# Side-chain swaps in a nanobody directed at an Mrr domain protein

The target is a restriction endonuclease type IV Mrr domain-containing protein from Campylobacterales.

Target sequence, possibly a single domain: MLFESDVISSVCDFLKNYDFEIVQQLNENQKGDDIIAINKNFKIYIEAKGETSSKKTSNRFGKEFNTSQKKVHVSQALYRAIKMKEENNSLSGIALPETNAHKSLIEPIKKTLNEIGIEVFWVDSYGTVRVENFSKIF

Starting nanobody, numbered sequentially rather than by an antibody scheme: QVQLQESGGGLVQAGGSLRLSCAASGNIFRSGAMGWYRQAPGKEREFVAAISTSGVTDYADSVKGRFTISRDNAKNTVYLQMNSLKPEDTAVYYCASNGGQYWGQGTQVTVSS

Predicted complex (target, then binder):
């Protein structure tokens, strides 16, 4: 089960392997773009979501989000990622736990995301990151 | 034990200038991007500027054209030149490495009308 901070950390490590340096990496208590990274050629904005609540003051701390909550979180991440791509004419993506629920939410829109240039960073339970169509950047 | 140390804060009149400095240990300075962040009372900490190890810079929209980040690799030091200061720039300014992995103690900047 991945907190949002686990997803963020894994993606930051992945980006560093491709000569990106991290400009911003937020925890869930901070507002703004979760990950901003730069290298010589590119700037990338990534919005991340976890699969469990990480608010220690919440009665839901450590509990997995239900299907409705995951849909809301993915929708929020997508809106933010599209907005960042539009405003900055930059690379943009979302980062999600590689679960059946998250894959089921993305699969119906996968072709459109690829066409408009919103990448999906999948993070497995071991922290391994995979991407669909990022090879031209790396 | 001190890995990042800010200096150069103070009181300045609106329209004035200040130069902040951040001294870093050499291993931290070379390991990733260095940046400046600020937090005004009652507000969230916000990004101001960053500079990569190769000198690529990034700025928040609110400071573009007024603030300049730079680095001196011989001194393991990052600077923030702040010009045309406004009362809205009043905040504690923090130096950070790697997008917030390590933080300095902060230095107060106060811009009076």
């Amino acid at each position: 089960m991945l907190f949002e901070s686990d997803v963020i950390s894994s993606v930051c490590d992945f980006l560093k392997n491709y000569d990106f340096e991290i400009v911003q990496q937020l925890n869930e208590n901070q507002k703004g773009d979760d990950i901003i990274a730069i290298n010589k050629n590119f700037k990338i904005y990534i919005e991340a979501k976890g699969e469990t609540s990480s608010k220690k003051t919440s009665n839901r701390f450590g509990k997995e989000f239900n299907t409705s909550q995951k849909k809301v979180h993915v929708s929020q991440a997508l809106y933010r990622a599209i907005k960042m791509k539009e405003e900055n004419n930059s690379l943009s993506g979302i980062a999600l736990p590689e679960t059946n629920a998250h894959k089921s939410l993305i699969e119906p829109i996968k072709k459109t995301l690829n066409e408009i240039g919103i990448e999906v960073f999948w993070v497995d339970s071991y922290g391994t990151v995979r991407v669909e169509n990022f090879s031209k950047i790396f | 034990q001190v890995q990042l140390q800010e200096s150069g804060g103070g009181l300045v009149q609106a329209g004035g200038s200040l130069r902040l400095s951040c001294a870093a240990s050499g291993n931290i300075f070379r390991s990733g991007a260095m940046g400046w962040y600020r937090q005004a009372p009652g507000k969230e900490r916000e990004f101001v500027a960053a500079i990569s190890t190769s000198g690529v810079t990034d700025y928040a929209d609110s400071v573009k054209g007024r603030f300049t980040i730079s680095r001196d690799n011989a001194k393991n030091t990052v600077y923030l030149q702040m010009n045309s200061l406004k009362p809205e720039d009043t905040a504690v300014y923090y130096c950070a490495s790697n997008g917030g992995q390590y933080w300095g103690q902060g230095t107060q900047v106060t811009v009076s009308s």

All structures here are computer models, and the effects on binding are predicted from them rather than measured.

## 1. G32L, A33D and N98G

Together, G32L, A33D and N98G are likely a large setback relative to the starting design, which serves as the reference. In the reference's CDR1, Gly32 grazes target Glu21 and the Ala33 backbone hydrogen-bonds to it, while Asn98 in CDR3 bonds to target Lys16 and Gln25. The mutant has no reliable bound model. Aspartate may repel Glu21, and glycine removes the Asn98 amide, but neither effect is isolated.

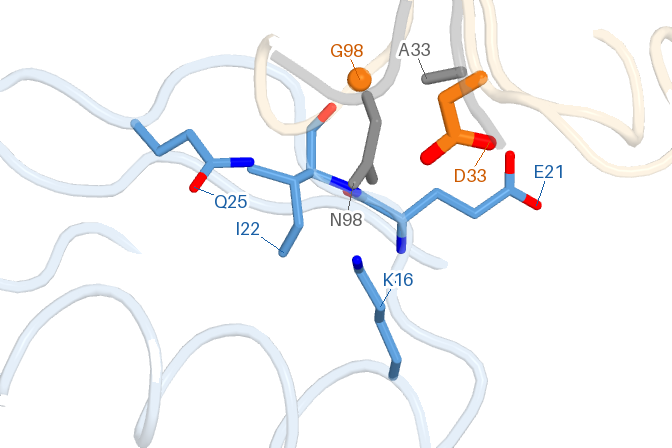
A33D and N98G laid onto the reference pose near target Lys16, Glu21, Ile22 and Gln25, with old side chains gray, new ones orange and target residues blue. Here and below, any dashes link polar atoms that lie close in one sampled model; the text counts only contacts that most of the models share.

## 2. T53Y, S54N and N98Q

T53Y, S54N and N98Q are predicted to leave the nanobody a far weaker binder. In the reference's CDR2, Thr53 packs against target Glu21 and bonds to it through both backbone and side chain, whereas Ser54 only brushes it. The mutant cannot be placed with confidence. Tyrosine may be too bulky here, or the longer glutamine at 98 may overshoot Lys16, but the causes cannot be separated.

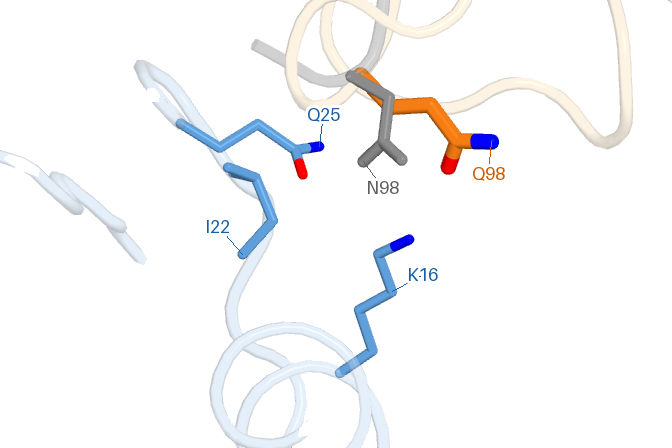
N98Q superimposed on the reference pose, with target Lys16, Ile22 and Gln25.

## 3. Q101H

The Q101H mutant's predicted grip on the target is far looser than before. Gln101, in CDR3, makes only glancing contact with target Gln25, yet histidine leaves the binding mode uncertain. So marginal a contact does not explain so large a loss.

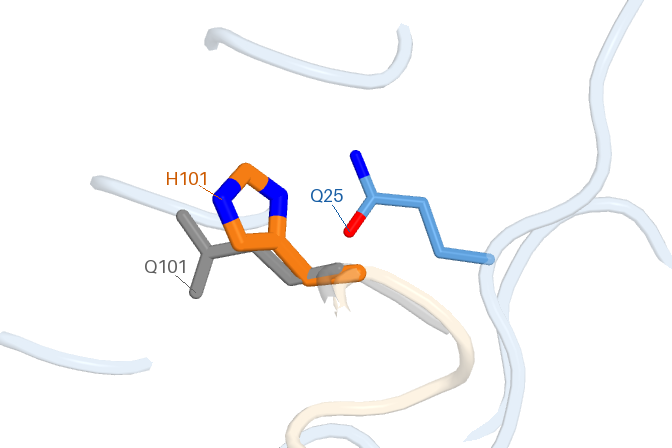
Q101H beside target Gln25.

## 4. A50Y, T53H and N98F

The combination of A50Y, T53H and N98F is likely a major setback. The reference's Ala50, in CDR2, rests against target Val23, and Thr53 and Asn98 supply hydrogen bonds. All three small residues become rings, and no dependable pose emerges. Crowding is plausible, though no single swap can be blamed.

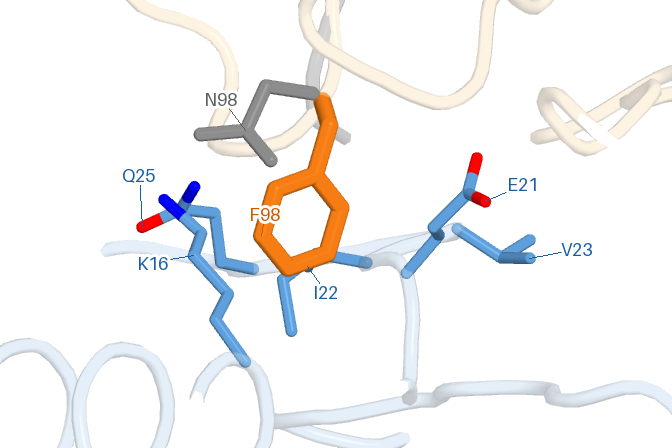
N98F laid onto the reference pose among target Lys16, Glu21, Ile22, Val23 and Gln25.

## 5. G99F

G99F is expected to make the nanobody a much weaker binder. Gly99, in CDR3, forms backbone-to-backbone hydrogen bonds with Ile22 and Gln25 on a target strand, and the mutant finds no convincing pose. Such bonds require the main chains to approach closely, which glycine permits and a phenyl ring probably obstructs.

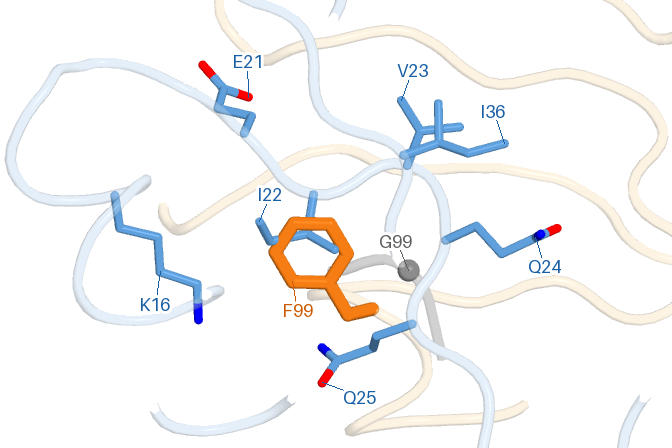
G99F superimposed on the reference pose, near target Ile22, Val23, Gln24, Gln25 and Ile36.

## 6. S52T

The S52T mutant's modelled grip is tighter than before, and it becomes the reference. Ser52, in CDR2, scarcely reaches target Glu21 and Ile38, whereas threonine packs against both. Its extra methyl group appears to fill a small gap while the hydroxyl is retained. The binder's Val56 gives up its contact with Ile38 and now lies against target Lys40.

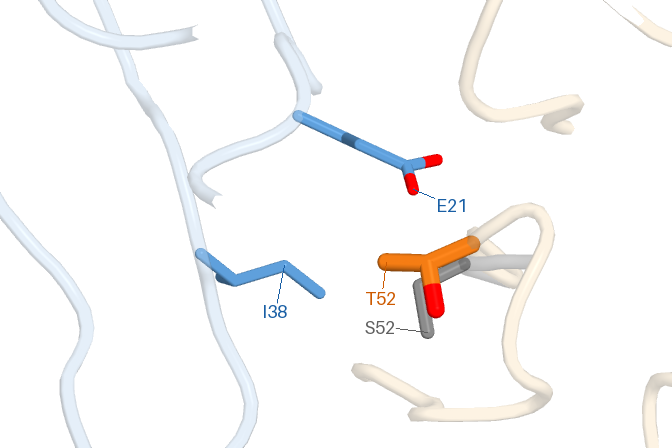
S52T with target Glu21 and Ile38.

## 7. D58Q

D58Q is likely a setback. Asp58, in CDR2, packs against target Lys43 and forms a salt bridge with it. Glutamine keeps the packing but offers only a neutral hydrogen bond, so it seems to surrender the charge attraction without gaining anything in exchange.

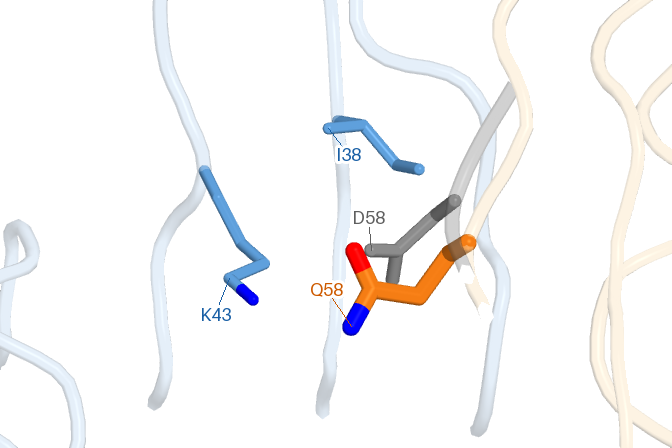
D58Q with target Ile38 and Lys43.

## 8. V56M, T57E and G99I

V56M, T57E and G99I leave a binder predicted to be far weaker. In the reference's CDR2, Val56 leans on target Lys40 and Thr57 has no lasting contact. The mutant yields no trustworthy complex. Given the result for G99F, isoleucine may well disrupt the backbone bonds at 99, although the other swaps could contribute.

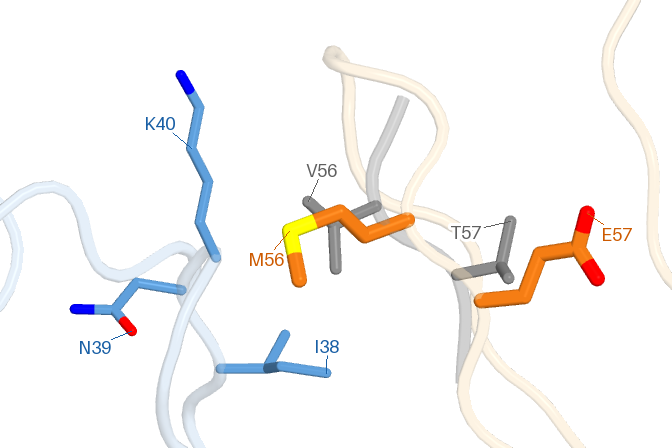
V56M and T57E near target Ile38, Asn39 and Lys40.

## 9. T53H

With T53H, the predicted grip is looser than before. Histidine preserves the backbone hydrogen bond to target Glu21 but loses threonine's side-chain bond and packing, and the return of binder Val56 to target Ile38 does not compensate. A short hydroxyl-bearing side chain apparently meets this carboxylate better than a ring does.

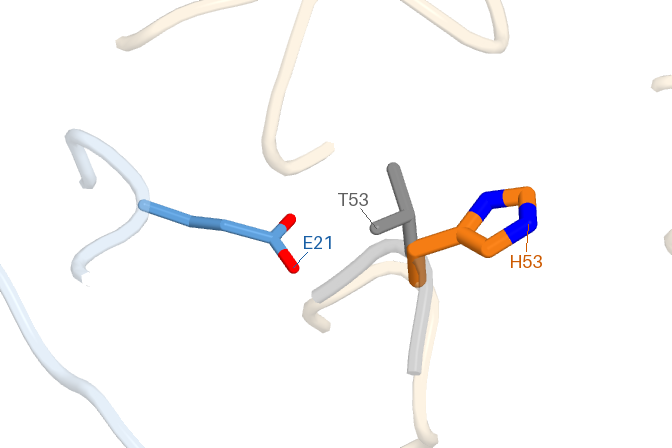
T53H beside target Glu21.

## 10. V56N, D58L and Q101T

V56N, D58L and Q101T together are likely a wash, and the reference is retained. Asn56 only skims target Ile38, Asn39 and Lys40, where valine packed against Lys40. Leu58 exchanges the Lys43 salt bridge for nonpolar contact with target Ile38, and Thr101 gains a hydrogen bond to target Gln25. Gains and losses may cancel, but the salt bridge appears dispensable when other contacts replace it.

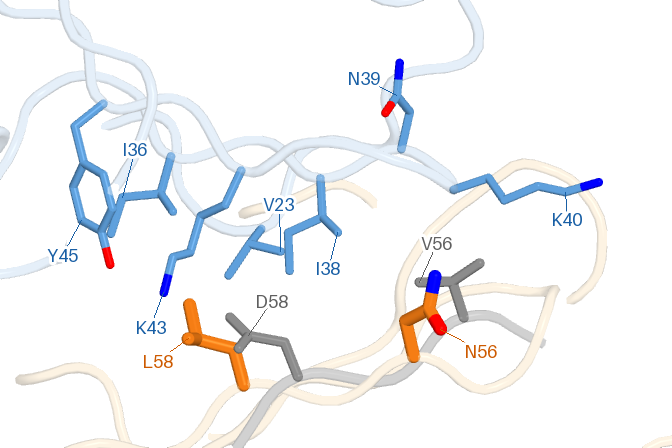
D58L and V56N near target Ile36, Ile38, Asn39, Lys40 and Lys43.

## 11. A33L

A33L is predicted to leave the nanobody binding far more weakly. Ala33 bonds to target Glu21 through its backbone, and the mutant has no well-defined pose. Leucine has the same backbone groups, so its bulk is the probable obstacle. The earlier mutant containing A33D is consistent with little room here.

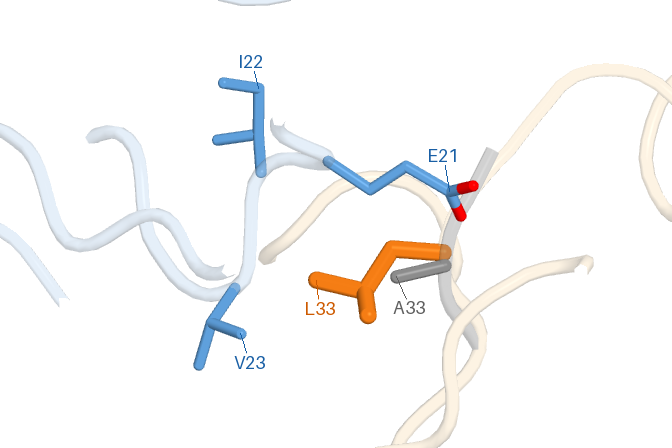
A33L laid onto the reference pose, with target Glu21, Ile22 and Val23.

## 12. T57V

The T57V mutant's computed grip is about as tight as before, and the swap is not kept. Neither residue makes persistent contact with the target. Replacing a hydroxyl with a methyl group preserves the branched shape and presumably matters little away from the contact surface.

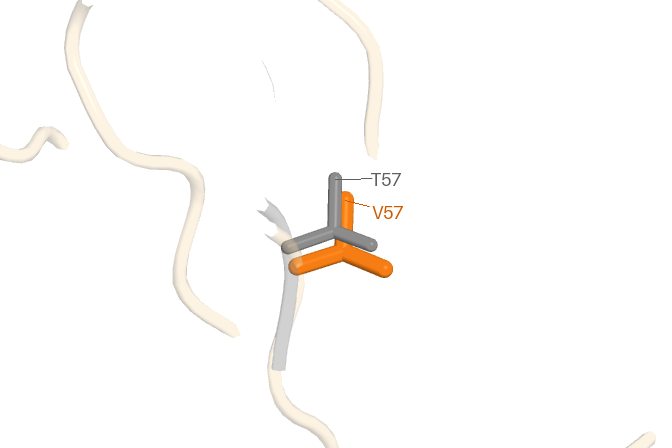
T57V, with no target residue close enough to be drawn.

## 13. G99L

G99L is likely a severe setback. The reference's backbone bonds to target Ile22 and Gln25 give way to an unresolved binding mode. Leucine thus fares like phenylalanine, suggesting that the difficulty is side-chain bulk in general and not aromaticity.

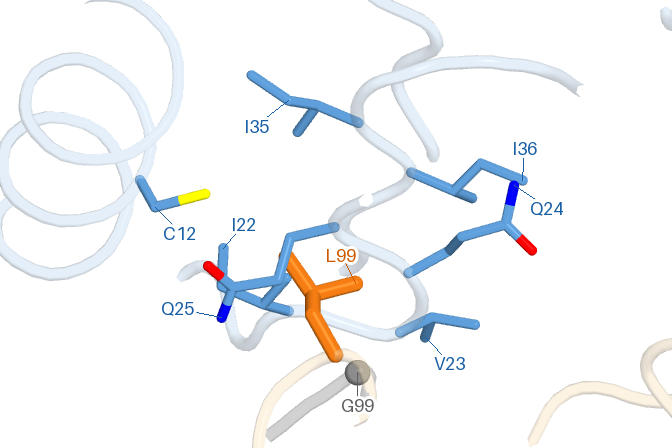
G99L superimposed on the reference pose, near target Ile22, Val23, Gln24, Gln25, Ile35 and Ile36.

## 14. V56Y

V56Y is expected to leave the nanobody a weaker binder. Valine packs against Lys40 in a target loop, whereas tyrosine hardly meets it. The larger ring apparently cannot settle where the compact, branched side chain sits.

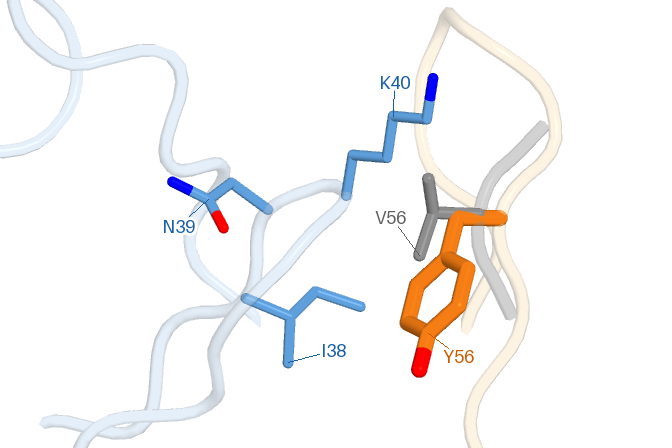
V56Y with target Ile38, Asn39 and Lys40.

## 15. S54L, V56I and D58L

With S54L, V56I and D58L, the predicted grip is tighter than before, and this mutant becomes the reference. Position 54 moves from a faint contact with target Glu21 to packing against Lys40, whose long hydrocarbon stem suits leucine. Ile56 shifts from Lys40 to target Ile38, and Leu58 trades the Lys43 salt bridge for packing against target Ile36. CDR2 now seems to cover a broader nonpolar patch, although the credit belongs to the swaps as a set.

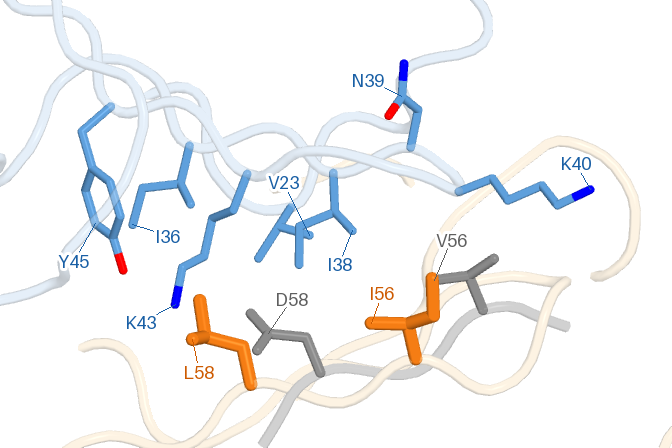
D58L and V56I near target Val23, Ile36, Ile38, Lys40 and Lys43.

## 16. T52S

The reversion T52S is likely a setback. Serine still packs against target Ile38 but loses the packing on Glu21. Nearby, binder Leu54 leaves target Lys40 and Ile56 picks up that contact. Threonine is therefore favored in both versions of CDR2, perhaps because its methyl group also helps position the loop.

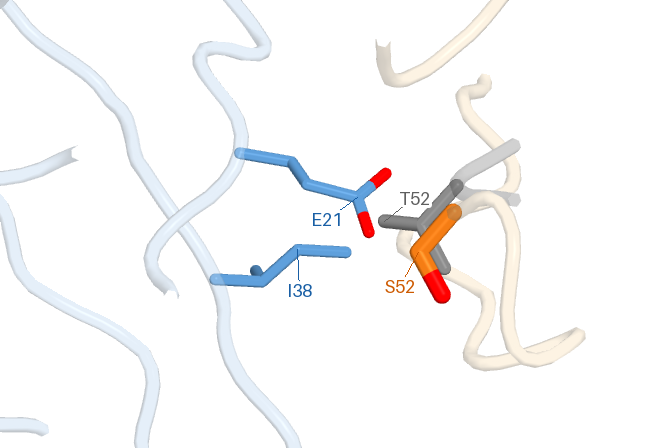
T52S with target Glu21 and Ile38.

## 17. G99H

G99H leaves a binder modelled as far weaker. Histidine packs against target Ile22, Gln24 and Gln25 and hydrogen-bonds to Gln25, but glycine's backbone-to-backbone bonds disappear, as does the bond from the neighboring Asn98 backbone to Gln25. In CDR2, Leu58 gains contact with target Ile38 and Lys43 while Leu54 loses Lys40. The new side-chain contacts seem a poor substitute for main-chain pairing.

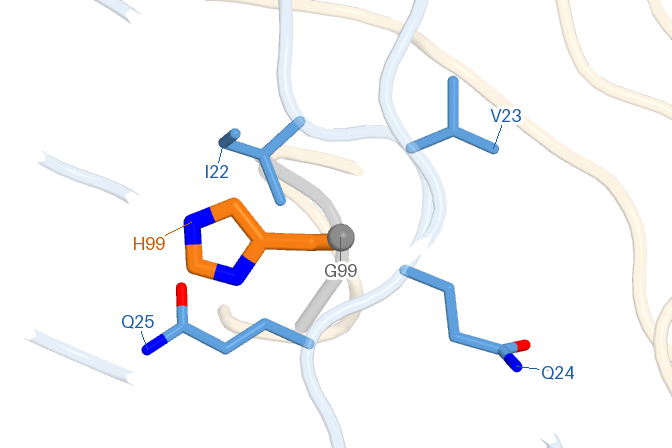
G99H beside target Ile22, Val23, Gln24 and Gln25.

## 18. G99M

The G99M mutant's predicted grip is much looser than before. Methionine lies against target Ile22 and Gln25, but the backbone bonds of binder positions 98 and 99 are again lost. Added packing of Ile56 on target Lys40 and Leu58 on target Lys43 does not make up for them. Even a flexible side chain appears to hold CDR3 away from the strand.

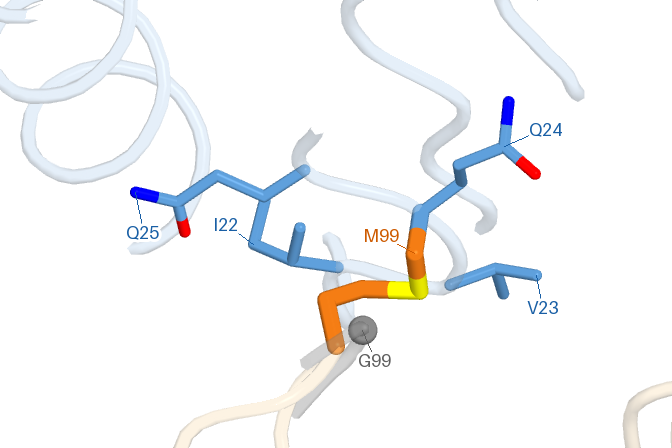
G99M beside target Ile22, Val23, Gln24 and Gln25.

## The resulting design

The best design is mutant 15, which carries S52T, S54L, V56I and D58L, all in CDR2. It is predicted to bind far better than the starting nanobody, and its interface is modelled with confidence.

Final sequence: QVQLQESGGGLVQAGGSLRLSCAASGNIFRSGAMGWYRQAPGKEREFVAAITTLGITLYADSVKGRFTISRDNAKNTVYLQMNSLKPEDTAVYYCASNGGQYWGQGTQVTVSS

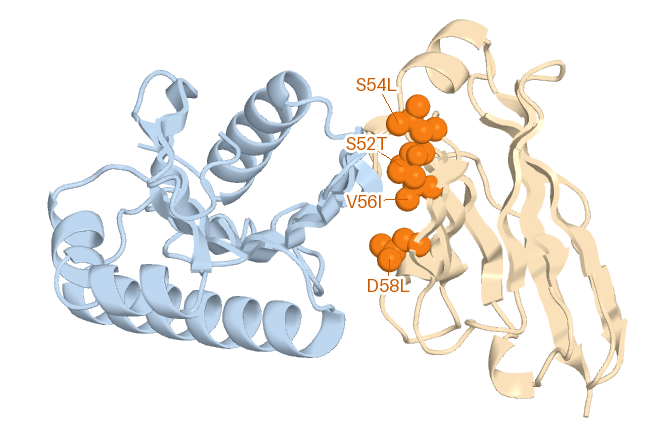
The whole final complex, with the target pale blue, the binder pale orange and the side chains that differ from the start as orange spheres.

## What the target wants from a binder

The predictions favor a binder that fits closely along the target strand from Glu21 to Gln25. The binder's Gly99 pairs with the backbone of Ile22 and Gln25, the Asn98 backbone bonds to Gln25, and Ala33 and Thr53 bond to Glu21. Ala50 and framework Phe47 pack against Val23, while framework Tyr37 bonds to the Val23 backbone and to Gln24. Framework Glu44 adds contact with target Lys31. Of these positions, the single swaps support glycine at 99, a small residue at 33 and a short hydroxyl-bearing one at 53.

Beside this strand, the models favor branched side chains in CDR2: threonine at 52 against target Glu21 and Ile38 and, as a group, Leu54, Ile56 and Leu58 against target Lys40, Ile38 and Ile36, respectively. The Lys43 salt bridge can be given up alongside such nonpolar packing, though not for a neutral amide alone.

The predictions argue most strongly against bulk at binder positions 99 and 33 and, for unclear reasons, histidine at 101. They also disfavor histidine at 53, tyrosine at 56 and serine at 52.